Fitting a nanobody to a UspA domain-containing protein

The site on this UspA domain-containing protein poses a mixed chemical problem. Helices and strands place nonpolar side chains beside hydroxyl groups, histidines and charges, so a binder must cover the greasy patches while supplying partners for the polar groups it buries. The structures and binding effects described here are computed, so they are presumably reasonable estimates but are not measurements.

Target sequence: MDIDLVLAPVDGSDQSERAAEYAIAVAERYDADLHLLFVIDERLHRDIDSGTVSATAIAEEHRAFTESIRERFHDAHDGVFETSSATAFSETRLMQTPGSVVLDVAEDLNADFIVVPREEGSEEAVGRAATYVIEYASQPVLTV

Starting nanobody: EVQLVESGGGLVQAGGSLRLSCVASGITISNHYMAWYRQPPGNERDWVATIINELTYYADSVKGRFTVSRDNAKNTLYLQMNSLEPEDTATYYCWDDSTNIWGQGTLVTVSS

In silico complex, binder last:
Amino acid sequence: MDIDLVLAPVDGSDQSERAAEYAIAVAERYDADLHLLFVIDERLHRDIDSGTVSATAIAEEHRAFTESIRERFHDAHDGVFETSSATAFSETRLMQTPGSVVLDVAEDLNADFIVVPREEGSEEAVGRAATYVIEYASQPVLTV
Amino acid sequence: EVQLVESGGGLVQAGGSLRLSCVASGITISNHYMAWYRQPPGNERDWVATIINELTYYADSVKGRFTVSRDNAKNTLYLQMNSLEPEDTATYYCWDDSTNIWGQGTLVTVSS
Repeated sequence: MDIDLVLAPVDGSDQSERAAEYAIAVAERYDADLHLLFVIDERLHRDIDSGTVSATAIAEEHRAFTESIRERFHDAHDGVFETSSATAFSETRLMQTPGSVVLDVAEDLNADFIVVPREEGSEEAVGRAATYVIEYASQPVLTV
Repeated sequence: EVQLVESGGGLVQAGGSLRLSCVASGITISNHYMAWYRQPPGNERDWVATIINELTYYADSVKGRFTVSRDNAKNTLYLQMNSLEPEDTATYYCWDDSTNIWGQGTLVTVSS
């Protein structure tokens, strides 16, 4: 079993930050690359559109969060750090949810290992993904 | 080598329009989280707009006046700036989250 790429879905929450820290540890242990997937679900999108959350604050938090994880990864490990983003909703897909998007990306990237936060705080995008990912992933999954 | 190159800045009168371009080379940006930032003279770099897949988000100060878009065939990010105000005067930067690479910037000056 070769682990060359670890996928860590994140949404900027403290729970996803902790999961990303464990993903760094896994990547270091297996001498693997890390892919950070930023997930925007329909609830976050609506909250931005309605003004319930500040779009400026979210943009700054995203950049600060990603930069923090990038620095910690490179402090710990010489692997490749990449990021991408996905929306966990679509007008044209029947079941585009945080869990299904994580698995779709894992398949597209040929990720070997997935690290997700526990499903506490079920309102958060990545936290809501955990049960689905555990149930349907073909890769090893670590929940933290 | 990965590069982002901005262009389209210049001098424009208040109320006018400009379209900025950011051409990427060395990477394909079609699914990337990318953003425009601006740095007014003597100030810090401020977030302007973000594009993520088909979604776009804007700072309150530019919402309704600016539009970010991406042309995947040209590997280019755009910022259409309408109804420009003197407060929009800044050097505008393109940024790619995945690579953490910034362009060199393009200066926009809005005269009153």

Residues are numbered sequentially along each chain, not by an antibody convention. At the start, the binder's CDR1 touches target His62 and Ser85, its CDR2 lies against Ile40, His45, Ile48 and Phe89, and its CDR3 reaches His62, Arg63, Glu67, Arg70 and Thr83. Every swap is made in the binder, on the running best, which is initially the starting design.

1. With D97W, predicted binding is weakened relative to the running best. In CDR3, Asp97 hydrogen-bonds to target His62 and Thr83, and its backbone to Arg70. Tryptophan packs against target Phe38, Thr66, Thr83 and Ser84 and bonds to Thr66 and, through its backbone, Thr83, but gives up His62 and Arg70. The added packing apparently cannot replace what the small carboxylate provides.

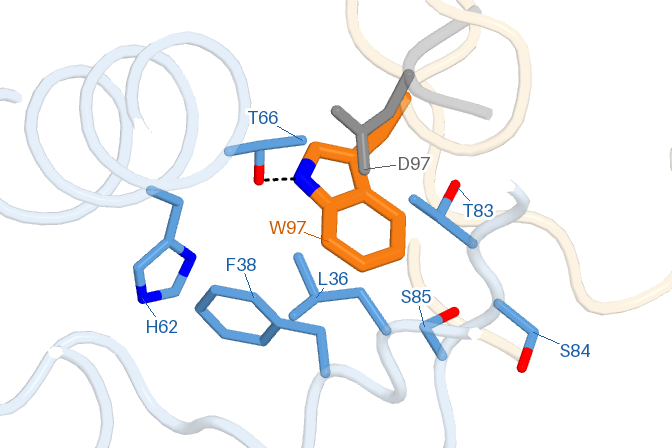
D97W beside target Phe38, His62, Thr66 and Thr83, with the old side chain gray, the new one orange and target residues blue. The close-ups each come from a single predicted structure, whose polar contacts are dashed; the text goes by what most predictions agree on, which may be fewer bonds.

2. Following Y33W, the target is predicted to be bound better than by the running best. Tyr33 in CDR1 rests on target His62 and Ser85. Tryptophan keeps His62 and exchanges Ser85 for Phe38 and Ile40. Its larger ring probably covers this nonpolar patch more fully, outweighing some packing lost by binder Tyr37 and Ile52. The swap is carried forward.

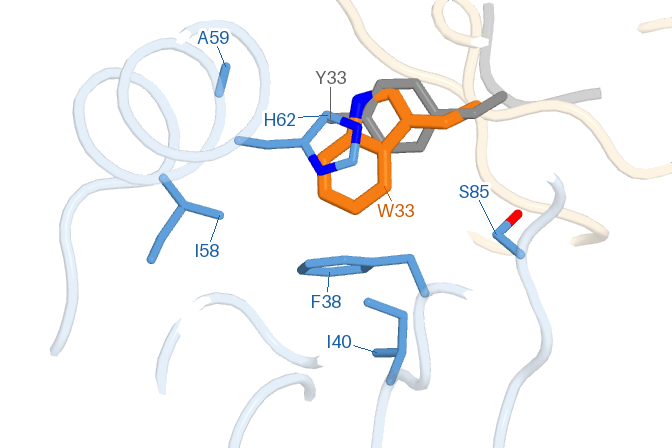
Y33W among target Phe38, Ile40, His62 and Ser85.

3. The next variant combines D97Y with N100H and is modelled as a far looser binder. Asp97, which now also engages target Thr66, loses its whole network; tyrosine instead packs on target Arg63 and bonds to the backbone of Ala59. His100, also in CDR3, preserves the asparagine's bond to target Glu67 but leaves Arg70. Position 97 suffers the greater disruption, although the effects cannot be separated.

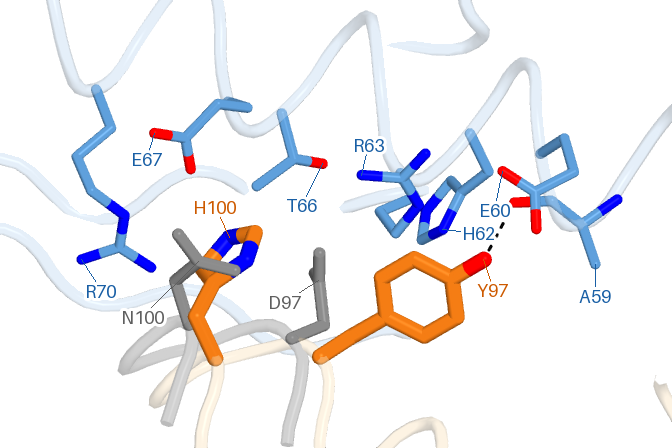
D97Y and N100H near target Ala59, His62, Arg63, Glu67 and Arg70.

4. For N100D, the prediction is enhanced binding. Aspartate stays against target Arg70 but drops the hydrogen bond that Asn100 makes to Glu67, while binder Trp33 shifts from target Ile40 to Ile58. A negative charge may suit the neighbouring arginine, but no salt bridge appears, and the contacts alone do not explain the gain. Asp100 joins the running best.

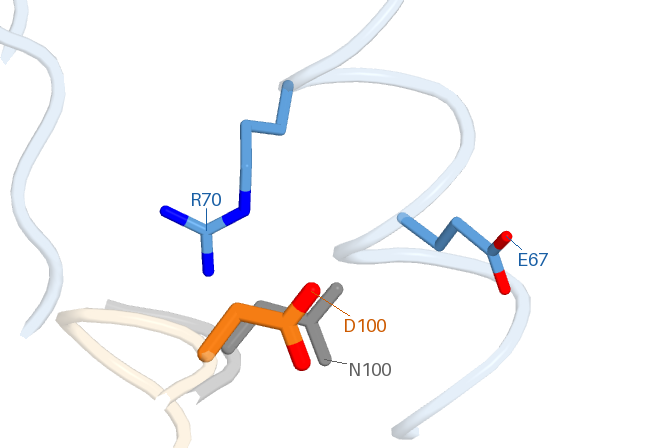
N100D with target Glu67 and Arg70.

5. The D97E variant is expected to be far less able to bind the target. Glutamate keeps the charge but adds a methylene group, and the side-chain bonds to target His62, Thr66 and Thr83 disappear, leaving only a backbone bond to Thr83. Binder Asn31 also loses its backbone pairing with target Ser85. The carboxylate evidently needs the right reach.

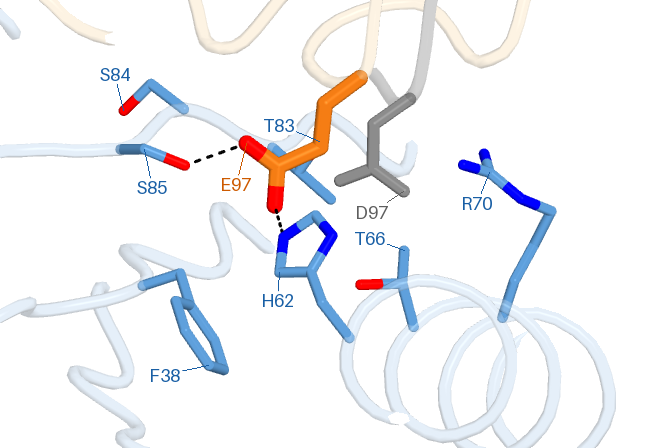
D97E near target His62, Thr66, Arg70 and Thr83.

6. With N53Q and A59R together, predicted binding improves. Asn53 in CDR2 bonds to the backbone of target Ser85, whereas the longer glutamine packs on Ala86 and bonds to both the backbone and side chain of Thr87. Binder position 59 only grazes target Thr56, as either alanine or arginine. The glutamine's new grip is a plausible explanation, but neither swap is tested alone. Both are carried forward.

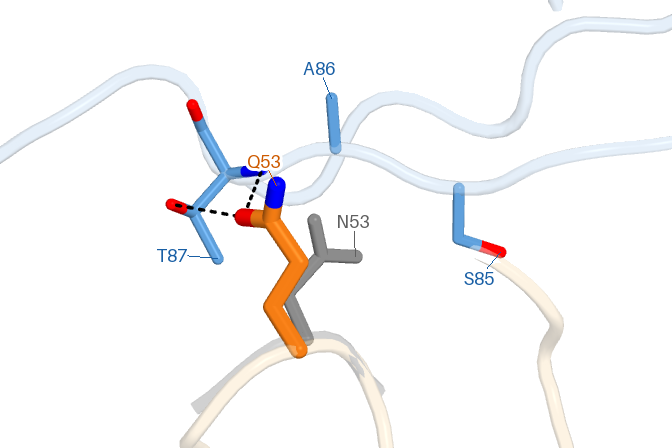
N53Q alongside target Ser85, Ala86 and Thr87.

7. Following D97E on this updated design, the target is expected to be bound far worse. Here glutamate retains packing on target His62, a bond to Thr83 and the backbone bond to Arg70, but loses the bonds to His62 and Thr66. Binder Ser98 loses contacts with target Thr83, and binder Asp100 sits near the like charge of target Glu67. The extra length seems to unsettle the surrounding loop.

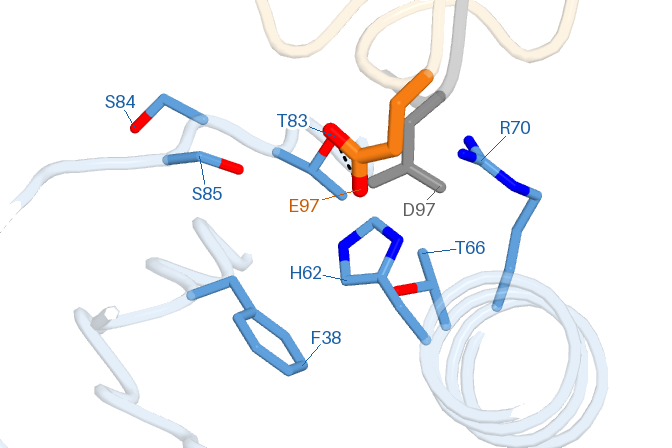
D97E with target His62, Thr66, Thr83 and Ser85.

8. When D97H is evaluated, the result is a far looser binder in the model. Histidine preserves the hydrogen bonds to target Thr66 and Thr83 and adds packing on Phe38, but loses His62 and Arg70. Binder Asn31 again parts from target Ser85. Satisfying the threonines is apparently not enough.

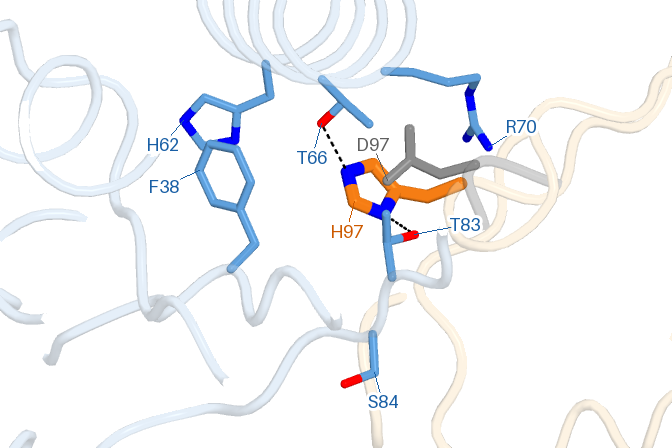
D97H among target Phe38, His62, Thr66 and Thr83.

9. For W33Y with S98G, the prediction is reduced binding. Tyrosine holds target His62 but no longer reaches Phe38. In CDR3, Ser98 packs and hydrogen-bonds against target Thr83, and its backbone also bonds to Arg70; glycine keeps only backbone bonds to Thr83. The loss agrees with the preference for tryptophan in variant 2, though removing the serine hydroxyl may contribute.

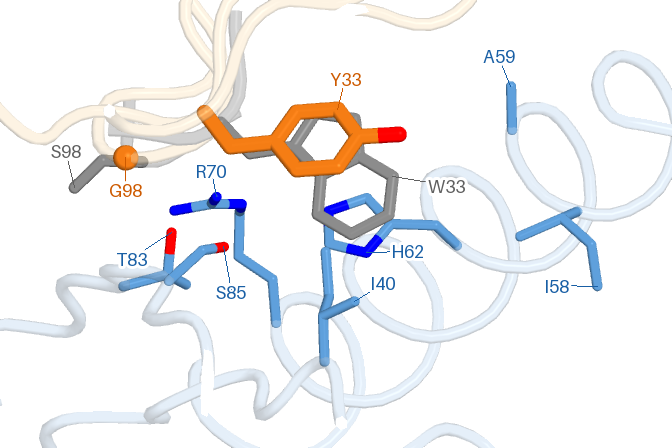
W33Y and S98G near target Ile40, His62, Arg70 and Thr83.

10. The variant pairing D97E with S98G is predicted to be far less able to bind. Glutamate still bonds to target His62 but turns toward Ser84 and Ser85, abandoning Thr66 and Arg70. Glycine scarcely meets target Thr83, where serine is well anchored, and the pairing of binder Asn31 with target Ser85 breaks. A more flexible neighbour does not rescue the longer acid.

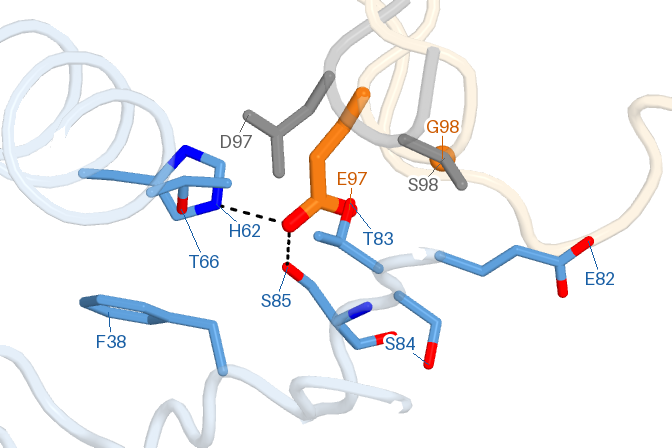
D97E and S98G beside target His62, Thr83, Ser84 and Ser85.

11. With Y58R, predicted binding is essentially unchanged. This CDR2 position only brushes target Ala55, as either tyrosine or arginine, which probably explains why so different a side chain is tolerated. The running best retains Tyr58.

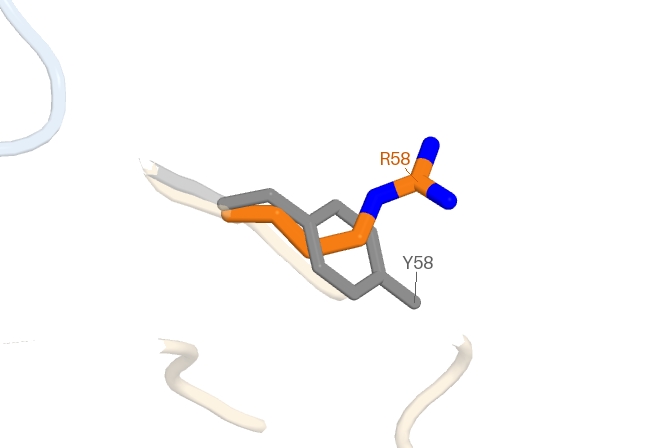
Y58R, with no target residue close enough to be drawn.

12. Following L55M, the target is predicted to be bound worse. Leu55 in CDR2 nestles against target His45, Thr87 and Phe89, and methionine touches the same residues, so the contacts do not account for the loss. Branched leucine may fit more snugly or give up less freedom on binding.

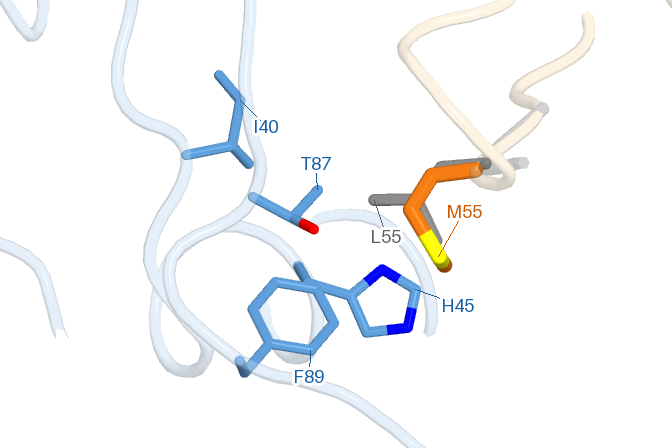
L55M against target His45, Thr87 and Phe89.

13. The swap under evaluation is S98Q, and it gives a far looser predicted binder. Glutamine merely skims target Thr83 and Ser84, forfeiting the serine's bonds to Thr83 and Arg70. Binder Asp97 also loses its bond to target Thr66, and binder Asn31 its pairing with Ser85. The longer side chain probably keeps the loop from seating against the strand.

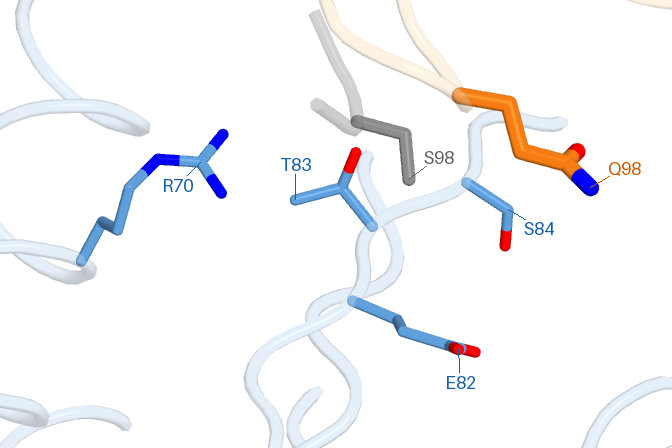
S98Q near target Arg70, Thr83 and Ser84.

14. For W33Y with D97P, the model predicts reduced binding. The pose shifts: Tyr33 leaves target Phe38, packs on Ile58, Ala59 and His62, and bonds to the backbone of Ala55. Proline, which has neither a polar side chain nor a backbone NH, trades the aspartate's network for packing on target Ala59 and Arg63. The new arrangement seems to compensate only partly, and the loss cannot be assigned to one swap.

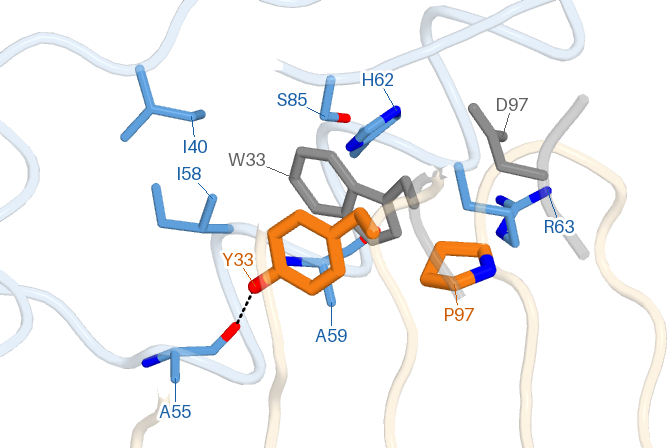
W33Y and D97P among target Ala55, Ile58, Ala59, His62 and Arg63.

15. The variant carrying Y57D and D97Y is expected to be far less able to bind. In the running best, Tyr57 of CDR2 bonds to target His45 and packs on Ile48, while Asp97 anchors CDR3. The model cannot place this variant reliably, so its new contacts are unknown. Disturbing both loops at once may leave too little to hold the pose.

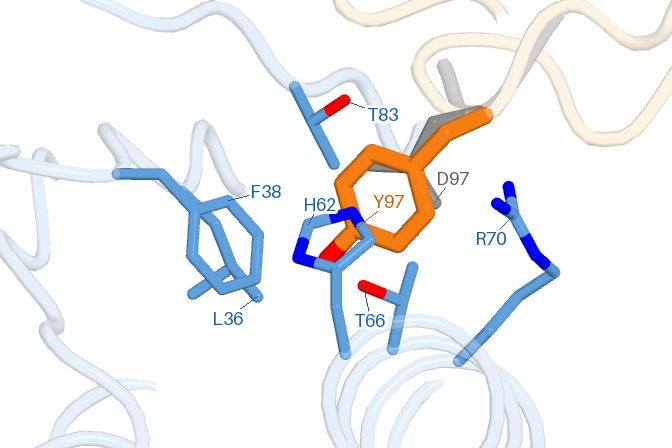
D97Y, with the variant laid onto the earlier design's pose, near target Phe38, His62, Thr66 and Thr83.

16. With W95Q, predicted binding is greatly weakened. Trp95 in CDR3 lies against target Arg63, a good match because a broad aromatic face suits arginine's long, positively charged side chain. Glutamine hardly reaches it. Binder Asp97 also loses target Thr66 and Arg70, suggesting that the tryptophan helps position the rest of the loop.

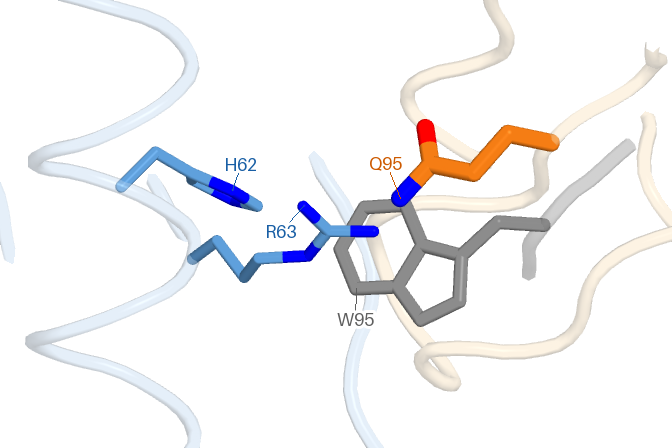
W95Q beside target His62 and Arg63.

17. Following L55S and Y58I, the target is expected to be bound far worse. Serine gives up the leucine's packing, only grazing target His45 and Phe89, and Ile58 of the binder has no lasting contact where tyrosine brushed target Ala55. Binder Asp100 gains a salt bridge to target Arg63, but binder Asp97 loses Thr66. Since position 58 tolerates arginine, the missing leucine is the likelier cause, though it is not isolated here.

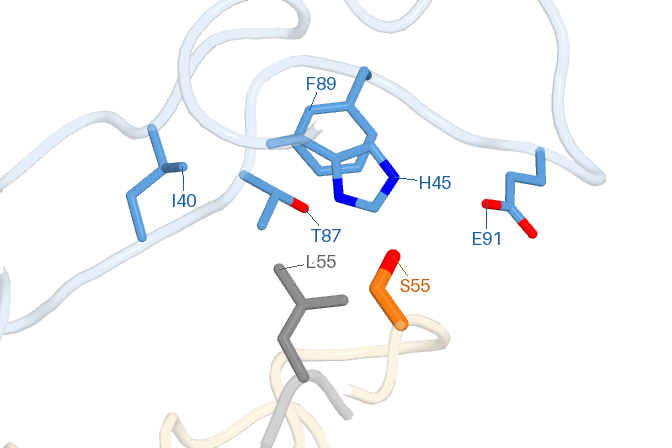
L55S with target His45, Thr87 and Phe89.

The best design overall is variant 6, which carries Y33W, N53Q, A59R and N100D. It is predicted to bind far better than the starting nanobody, with a confidently modelled interface.

Final nanobody: EVQLVESGGGLVQAGGSLRLSCVASGITISNHWMAWYRQPPGNERDWVATIIQELTYYRDSVKGRFTVSRDNAKNTLYLQMNSLEPEDTATYYCWDDSTDIWGQGTLVTVSS

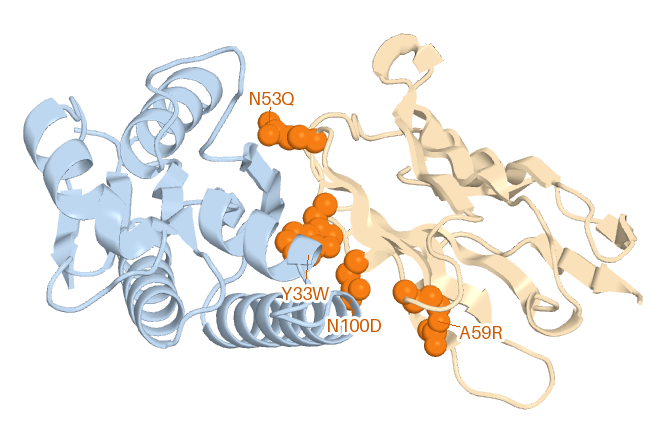
The whole final complex, with the target pale blue, the binder pale orange and side chains that differ from the start as orange spheres.

Against this target, the predictions favor short polar side chains at the heart of CDR3. Binder Asp97 links target His62, Thr66 and Thr83, and Ser98 holds Thr83 and Arg70. Aspartate is preferred to asparagine at position 100, beside target Arg70. Around these, the predictions favor large rings and close nonpolar packing: Trp33 on target Phe38 and His62, Trp95 on Arg63, and Leu55 among His45, Thr87 and Phe89.

The favored design also has Gln53 bonding to target Thr87, Tyr57 on His45 and Ile48, and the Asn31 backbone paired with Ser85, although none is tested alone. Framework Trp47 and Trp102 add packing on the target's helical surface, while binder positions 58 and 59 make little contact. The changes to avoid are lengthening or enlarging residues 97 and 98, shrinking either Trp33 or Trp95, and replacing Leu55. Even the conservative step from aspartate to glutamate at position 97 carries a large predicted cost.